Researcher: The target is a host attachment protein from Lysobacter, possibly a single domain of it. The site is a helical face, rich in glutamate and phenylalanine, beside a strand. The binder is an antibody Fv, numbered sequentially along each chain.

Target: MKTWILVADEAHARLFESERLDGELSEVADFVHPEAHHADRGHRDRLPRAHQSVGSARHGIEPRTSTEEKVTREFAAELSEFLNEARVAHRYDHLVLMAAPAFLGSVRSELDPQVARMVTHALDKQITDASVDRIRDELRHLH

Starting design: VH: QVQLKESGPGLVAPSQSLSITCTVSGFSFLLSKIHWVRQPPGKGLEWLGVIGALGDTDYNSALMSRLSINRDNSKSQVFLKLNSLQTDDTAIYYCARKMVRKKGYLKYWGQGTLVTVSA VL: DIQMTQSPASLSASVGETVTITCRASENIDRILAWYQHKQGKSPQLLVYNADTLLEGVPSRFSGSGSGTQFSLKINSLQPEDFGSYYCQHGYTPPWTFGGGTKLEIK

The predicted pose of the binder on its target:
């Protein structure tokens, strides 16, 4: 039985494989989403953008908010499509999701129903940058 | 911004092999399927094949004995190789990516690279 | 393999006219049919997907229709920028195939 563990946020996803939930983790892939970094930087630089509320009817806020939402939804959809292709190729039997809270919701909403049925655990954990040992520790607490 | 760019040899002799590189940016390459399409001069578009995120391929039936598609994830590149070239392999070669979550449609295209097969 | 038969192969029309291009699939492809515009020296551009859905930014004078094996692209009130080649394409199952194309020329 192969379990895939997806650890992700809106900018980064790491994929691990394990034969047993409490066994060794092998890193399968590391996905970086360049578009998410631009949207994230724009958000952090937006404190002076309160003036955008004045122009919101003309695209000031809506295009930027819509762009950020589109980028996040696109990444979640790309991950979902990949997971479904891997399911069809019999690359995993079970799926564990660990993602930042808002992104976990996005990923789950984009999953193919057949992939969704393979999810055994979905955890609100923002640990995309964590060590393999930390990720293993989180898996050991699943019972 | 999604971008794809083809790089090819330009001129190649018959019976040799063609190799074209597609370099992508502005989206998650590792999650993407990349398609190849060509257009011979004065003729229509011809789908050549696709390589998926896991390296699986599907090819045009008429070309599958001569065609291979490979990817190098560390460089964000996909490679098209066509062996045993003939003059009717002269064409503009494109790489393309489909719409996410939409089946069967190519939204993002490279600008194309002309390959001429002549002695 | 699924064959796409596109008609006509060429078409001459004047600015302001309405034209229709047809595409027949050799097997049922549901609605998984796209239309592309391809101008000389440019990359193909997706116009219509899912048989009748316009890509964002495509002028509303374009419309697609059909399902199963019969499809059409209609261009109302032709503009100078509409002249070029048009292709249908199924993406139902690999291998994907294009129609033979329709060259739309100014009369």
């Amino acid at each position: 039985m192969k379990t895939w563990i997806l650890v992700a946020d809106e900018a980064h996803a790491r994929l691990f494989e394990s034969e047993r939930l409490d066994g060794e983790l092998s890193e399968v892939a590391d996905f970086v989403h360049p578009e998410a970094h631009h949207a994230d930087r724009g958000h952090r630089d937006r404190l002076p953008r309160a003036h955008q509320s004045v122009g919101s009817a003309r695209h000031g806020i809506e295009p930027r908010t819509s762009t950020e939402e589109k980028v996040t939804r696109e990444f979640a959809a790309e991950l979902s499509e990949f997971l479904n292709e891997a399911r069809v190729a019999h690359r995993y039997d079970h799926l564990v999701l660990m993602a930042a809270p808002a992104f976990l919701g996005s990923v789950r909403s984009e999953l193919d129903p057949q992939v969704a049925r393979m999810v055994t655990h979905a955890l609100d954990k923002q640990i995309t940058d964590a060590s393999v040992d930390r990720i293993r520790d989180e898996l050991r607490h699943l019972h | 911004q999604v971008q794809l760019k083809e790089s090819g040899p330009g001129l190649v002799a018959p019976s040799q092999s063609l190799s074209i590189t597609c370099t992508v940016s502005g989206f998650s390459f590792l999650l993407s399927k990349i398609h190849w399409v060509r257009q011979p001069p004065g003729k229509g578009l011809e789908w050549l094949g696709v390589i998926g995120a896991l390296g699986d391929t599907d090819y045009n039936s008429a070309l599958m004995s001569r065609l291979s598609i490979n990817r190098d994830n560390s460089k964000s590149q996909v490679f098209l190789k066509l062996n045993s070239l003939q003059t009717d392999d002269t064409a503009i070669y494109y790489c393309a990516r489909k719409m996410v979550r939409k089946k069967g449609y190519l939204k993002y295209w490279g600008q194309g690279t002309l390959v001429t097969v002549s002695a | 393999d699924i064959q796409m038969t596109q008609s006509p192969a060429s078409l001459s029309a004047s600015v302001g006219e309405t034209v229709t291009i047809t595409c027949r699939a050799s097997e049922n492809i549901d609605r998984i049919l796209a239309w592309y515009q391809h101008k000389q020296g440019k990359s193909p551009q997706l116009l219509v997907y899912n048989a009748d859905t316009l890509l964002e930014g495509v002028p509303s004078r374009f419309s697609g229709s059909g399902s199963g094996t019969q499809f059409s692209l209609k261009i109302n009130s032709l503009q100078p920028e509409d002249f070029g080649s048009y292709y249908c394409q199924h993406g139902y199952t690999p291998p994907w195939t294009f129609g033979g194309g329709t060259k739309l020329e100014i009369k």

Modeller: All structures and binding effects here are computed, not observed.

Researcher: Is VL p.Thr53Ser harmful or helpful to the complex?

Modeller: Roughly neutral in the prediction, so the start remains the running best. Neither side chain at this CDR-L2 position makes steady contact with the target.

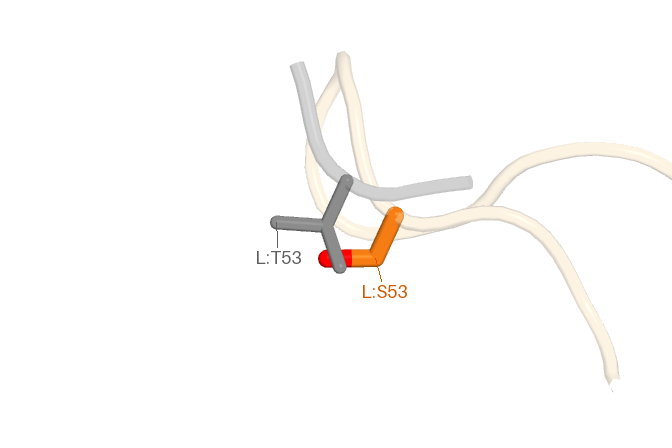
VL p.Thr53Ser, with no target residue near enough to draw; close-ups show old side chains in gray, new ones in orange and target residues in blue. The close-ups each come from a single predicted structure, whose polar contacts are dashed; the text goes by what most predictions agree on, which may be fewer bonds.

Researcher: Would VH p.Gly26Arg + p.Ser28Asp + p.Ala53Asn raise or lower binding?

Modeller: Lower it sharply, the model suggests. In CDR-H1, Gly26 grazes target Glu35 and Ser28 lies near target Glu78; in CDR-H2, Ala53 rests on target Phe82. The variant has no reliable pose, so blame cannot be assigned.

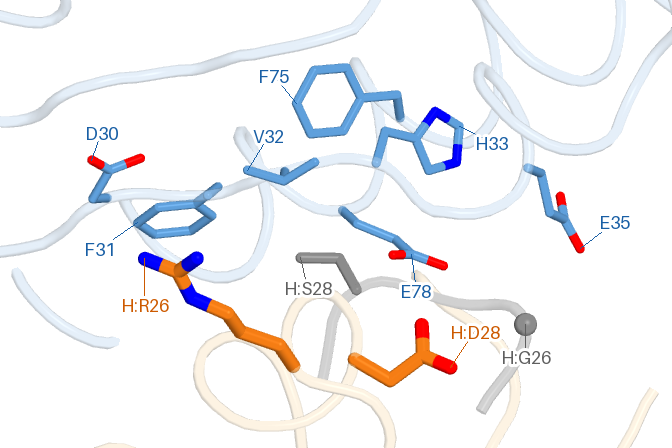
VH p.Ser28Asp + p.Gly26Arg with target Asp30 to His33, Glu35, Phe75 and Glu78.

Researcher: Is VH p.Ser28Thr + p.Leu30Lys a gain, a loss or neutral?

Modeller: A large predicted gain, and the new running best. Where serine only brushed the target, Thr28 lies against target Phe31 and hydrogen-bonds to the Val32 backbone. Lys30 keeps leucine's contact with Phe31 and adds a hydrogen bond to the target's Asp30 backbone. The backbones of VH Ala53 and Leu54 now bond to target Glu85, which loses its salt bridge to VH Lys33. Better anchoring along the strand may explain the gain, though neither swap is isolated.

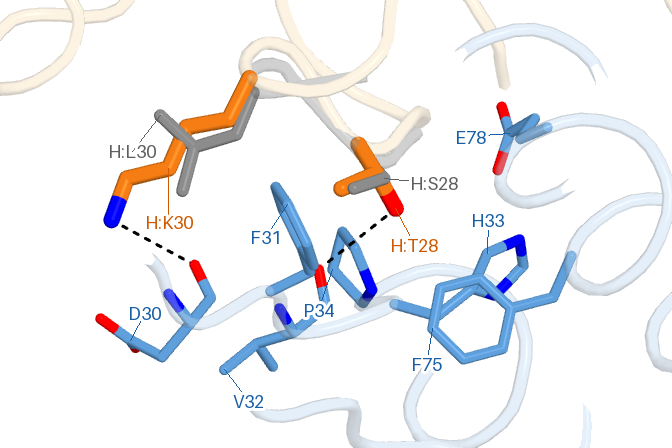
VH p.Ser28Thr + p.Leu30Lys with target Asp30 to Pro34, Phe75 and Glu78.

Researcher: Does VH p.Leu31Tyr help or harm?

Modeller: It is predicted to harm greatly. Leu31 nestles among target Phe31, Phe75, Glu78, Leu79 and Phe82. Tyrosine keeps Phe31 and Phe82 but leaves the others, reaching toward target Ala29 and the Asp30 backbone. The hydrogen bonds to Val32 and Glu85 disappear too. Its long, polar-tipped ring probably fits this greasy pocket poorly.

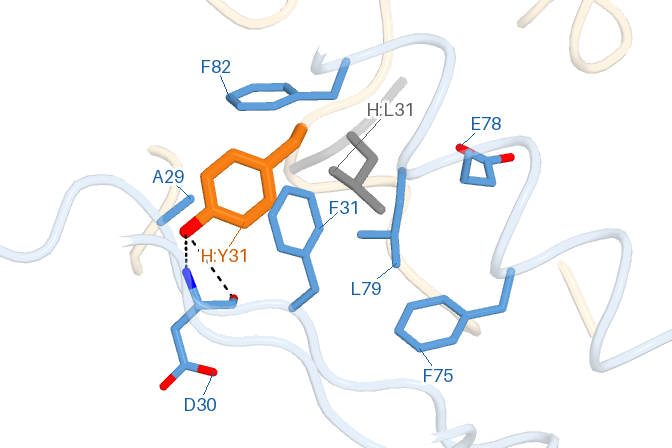
VH p.Leu31Tyr with target Ala29, Asp30, Phe31, Phe75, Glu78, Leu79 and Phe82.

Researcher: Which way would VH p.Leu31Ile + p.Ala53Pro + p.Arg101Leu move binding?

Modeller: Far down in the prediction, with no dependable pose. Leucine at 101, in CDR-H3, cannot keep arginine's salt bridge to target Glu110. Proline lacks a backbone NH to offer Glu85, and isoleucine changes the shape filling the pocket. Any of these could contribute.

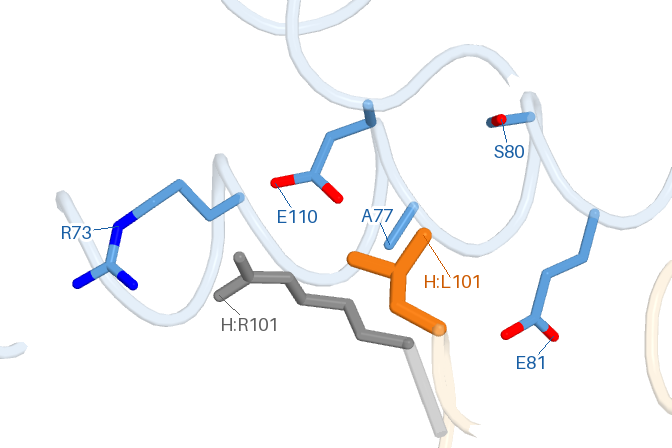
VH p.Arg101Leu, overlaid on the earlier pose, with target Arg73, Ala77, Ser80, Glu81 and Glu110.

Researcher: How would you label VH p.Leu31Val?

Modeller: A large predicted loss. Valine still touches target Phe31, Glu78 and Phe82, but misses Phe75 and Leu79, and VH Thr28 trades its bond to Val32 for one to Glu78. Being hydrophobic seems insufficient without leucine's reach and shape.

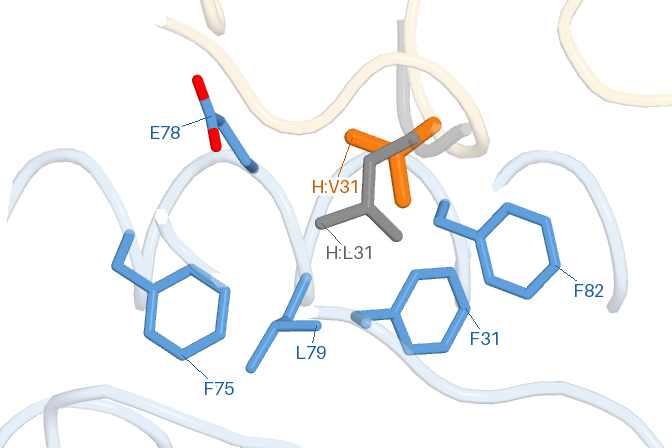
VH p.Leu31Val with target Phe31, Phe75, Glu78, Leu79 and Phe82.

Researcher: Is VH p.Leu31Ile + p.Lys33Thr + p.Ala53Val helpful or harmful?

Modeller: Very harmful, as modelled. The swaps alter the pocket residue, remove a positive charge near target Glu85 and add bulk against Phe82. Without a trustworthy pose, their effects cannot be separated.

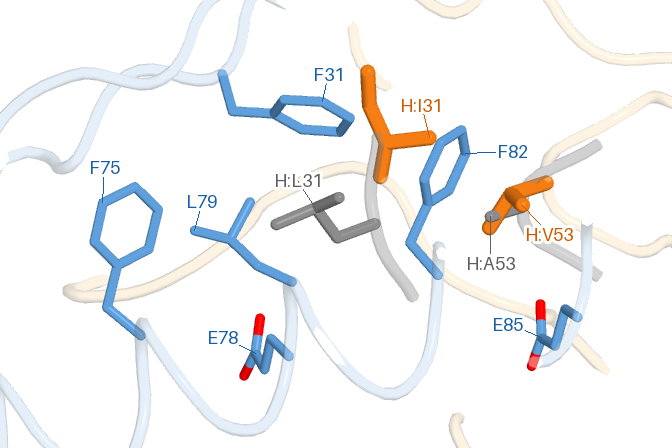
VH p.Leu31Ile + p.Ala53Val with target Phe31, Phe75, Glu78, Leu79, Phe82 and Glu85.

Researcher: Would VH p.Gly26Tyr + p.Val100His + p.Arg101Lys raise or lower binding?

Modeller: Lower it, by prediction. Tyr26 only skims the target. His100 loses valine's contact with target Glu74 but hydrogen-bonds to Glu78 and Glu81, and Lys101 preserves the Glu110 salt bridge. However, VH Leu31 slips off Phe75 and the CDR-H2 backbone releases Glu85, which may outweigh the new bonds.

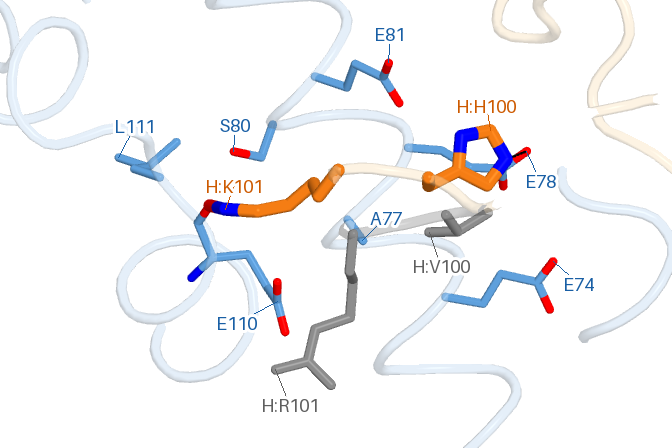
VH p.Arg101Lys + p.Val100His with target Glu74, Ala77, Glu78, Glu81 and Glu110.

Researcher: Gain, loss or neutral for VH p.Lys33Gln + p.Leu54Lys?

Modeller: A large computed loss, and no convincing pose. Leu54 covers target Phe82, Glu85, Ala86 and Arg91, so lysine might bring charge onto a partly hydrophobic patch beside an arginine. Glutamine also removes the charge near Glu85, so the cause is uncertain.

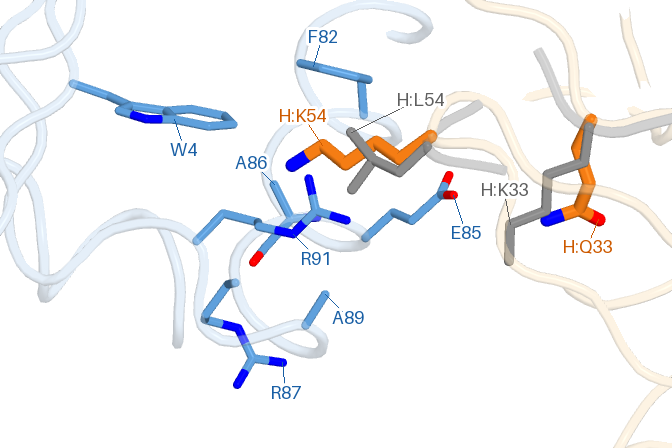
VH p.Leu54Lys + p.Lys33Gln, overlaid on the earlier pose, with target Phe82, Glu85, Ala86, Ala89 and Arg91.

Researcher: Does VH p.Thr28Ser + p.Leu31Phe + p.Gly52Asn harm or help?

Modeller: It is expected to harm. Phenylalanine keeps leucine's pocket contacts, and Asn52, like glycine, only grazes target Glu85. But Ser28 gives up threonine's hold on target Phe31 and Val32, and the CDR-H2 backbone bonds to Glu85 vanish. The ring alone cannot be blamed.

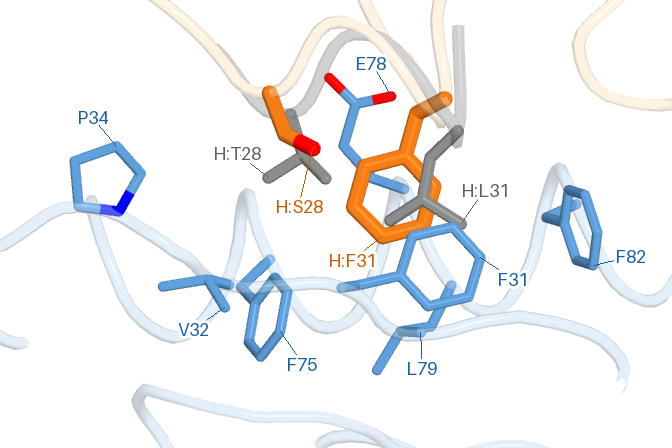
VH p.Leu31Phe + p.Thr28Ser with target Phe31, Val32, Phe75, Glu78, Leu79 and Phe82.

Researcher: Would VH p.Thr57Pro raise or lower binding?

Modeller: Raise it, the model predicts, making this the running best. Neither residue steadily touches the target. Neighbouring VH Asp56 no longer sits close to target Glu85, so proline may adjust CDR-H2 and ease repulsion between the acids, though that is an inference.

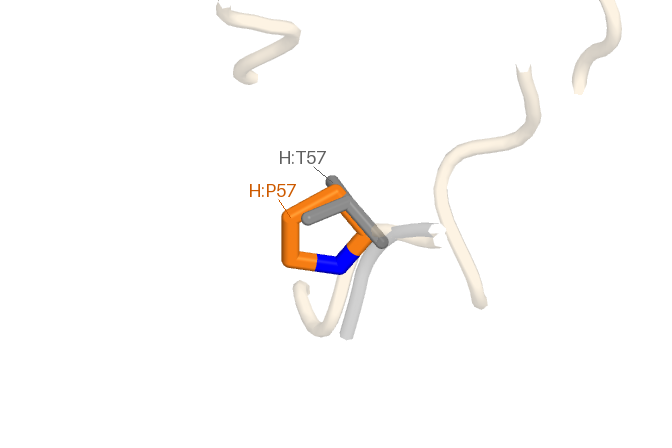
VH p.Thr57Pro, with no target residue near enough to draw.

Researcher: How would you label VH p.Thr28Glu + p.Ser32His + VL p.Pro94Leu?

Modeller: A predicted gain, and all are carried into the running best. Where Ser32 merely brushed target Glu78, histidine presses against it and forms a hydrogen bond, while VH Arg97 loses its salt bridge there. Glu28 stays on target Phe31 but drops the Val32 bond. VL position 94, in CDR-L3, has no steady contact either way. Histidine is a plausible contributor, but is not tested alone.

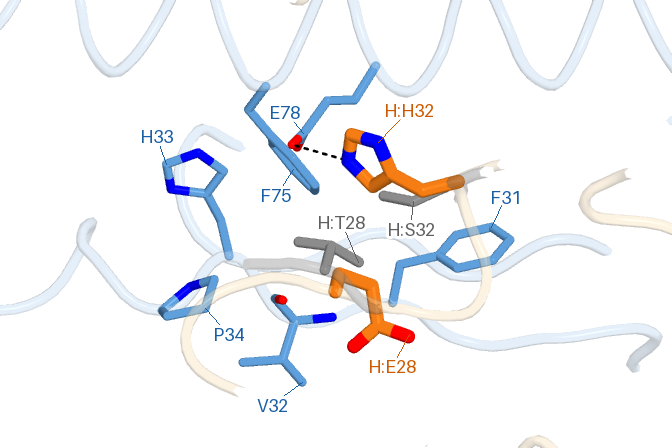
VH p.Thr28Glu + p.Ser32His with target Phe31 to Pro34, Phe75 and Glu78.

Researcher: Is VH p.Lys30Tyr harmful or helpful?

Modeller: Strongly harmful, in the prediction. Lys30 now makes a salt bridge to target Asp30 as well as bonding to its backbone. Tyrosine keeps only the contact with target Phe31, suggesting that lysine's charged tip matters.

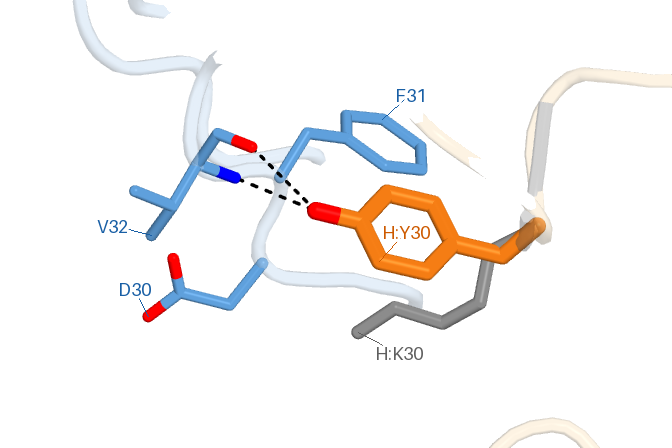
VH p.Lys30Tyr with target Asp30, Phe31 and Val32.

Researcher: Would VH p.Arg97Gly raise or lower binding?

Modeller: Lower it, as computed. Arg97 now only brushes target Glu78, and glycine makes no steady contact, so contacts explain little. Arginine may support CDR-H3 or supply useful charge near this acidic face.

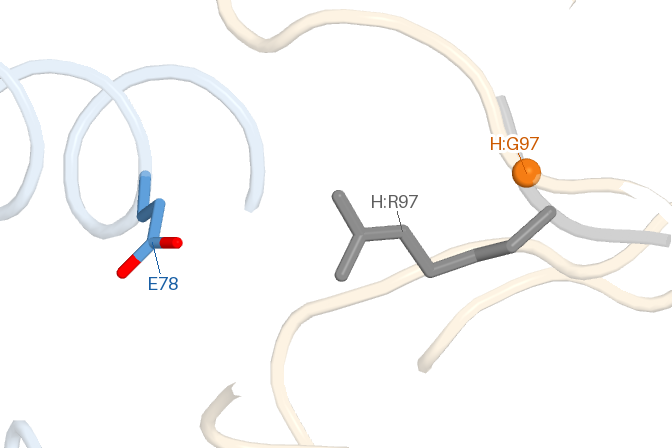
VH p.Arg97Gly with target Glu78.

Researcher: Which design is best overall?

Modeller: The one with VH p.Ser28Glu + p.Leu30Lys + p.Ser32His + p.Thr57Pro + VL p.Pro94Leu. It is predicted to bind far better than the start, with a confidently modelled interface.

Final design: VH: QVQLKESGPGLVAPSQSLSITCTVSGFEFKLHKIHWVRQPPGKGLEWLGVIGALGDPDYNSALMSRLSINRDNSKSQVFLKLNSLQTDDTAIYYCARKMVRKKGYLKYWGQGTLVTVSA VL: DIQMTQSPASLSASVGETVTITCRASENIDRILAWYQHKQGKSPQLLVYNADTLLEGVPSRFSGSGSGTQFSLKINSLQPEDFGSYYCQHGYTLPWTFGGGTKLEIK

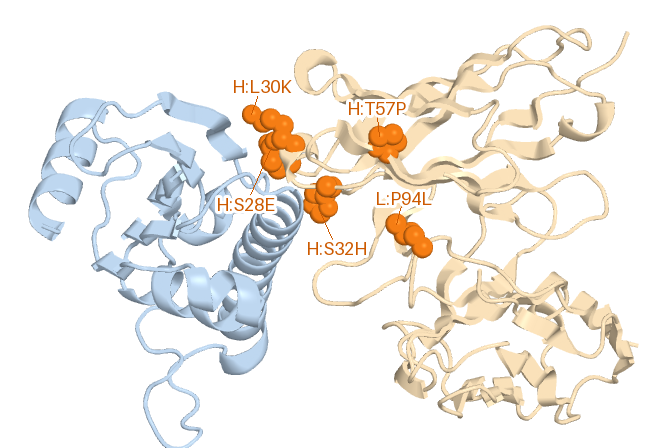
The whole final complex, target pale blue and binder pale orange, with side chains that differ from the start as orange spheres.

Researcher: What does this target want from a binder?

Modeller: The predictions favor a VH interface with a hydrophobic centre and a polar, largely positive rim. Leu31 fills the pocket lined by target Phe31, Phe75, Leu79 and Phe82. Small Ala53 and hydrophobic Leu54 cover Phe82 while their backbones bond to Glu85, and Val100 lies on target Ala77 and Glu78. Around them, VH Lys30 pairs with target Asp30, His32 with Glu78, Lys98 with Glu81 and Arg101 with Glu110. Pro57 and Arg97 are favored despite little direct contact.

Avoid valine or tyrosine at VH 31, tyrosine at 30 and glycine at 97. Changes at VH 33, 53, 54, 100 and 101 fare poorly too, but only in combinations, so that warning is less certain.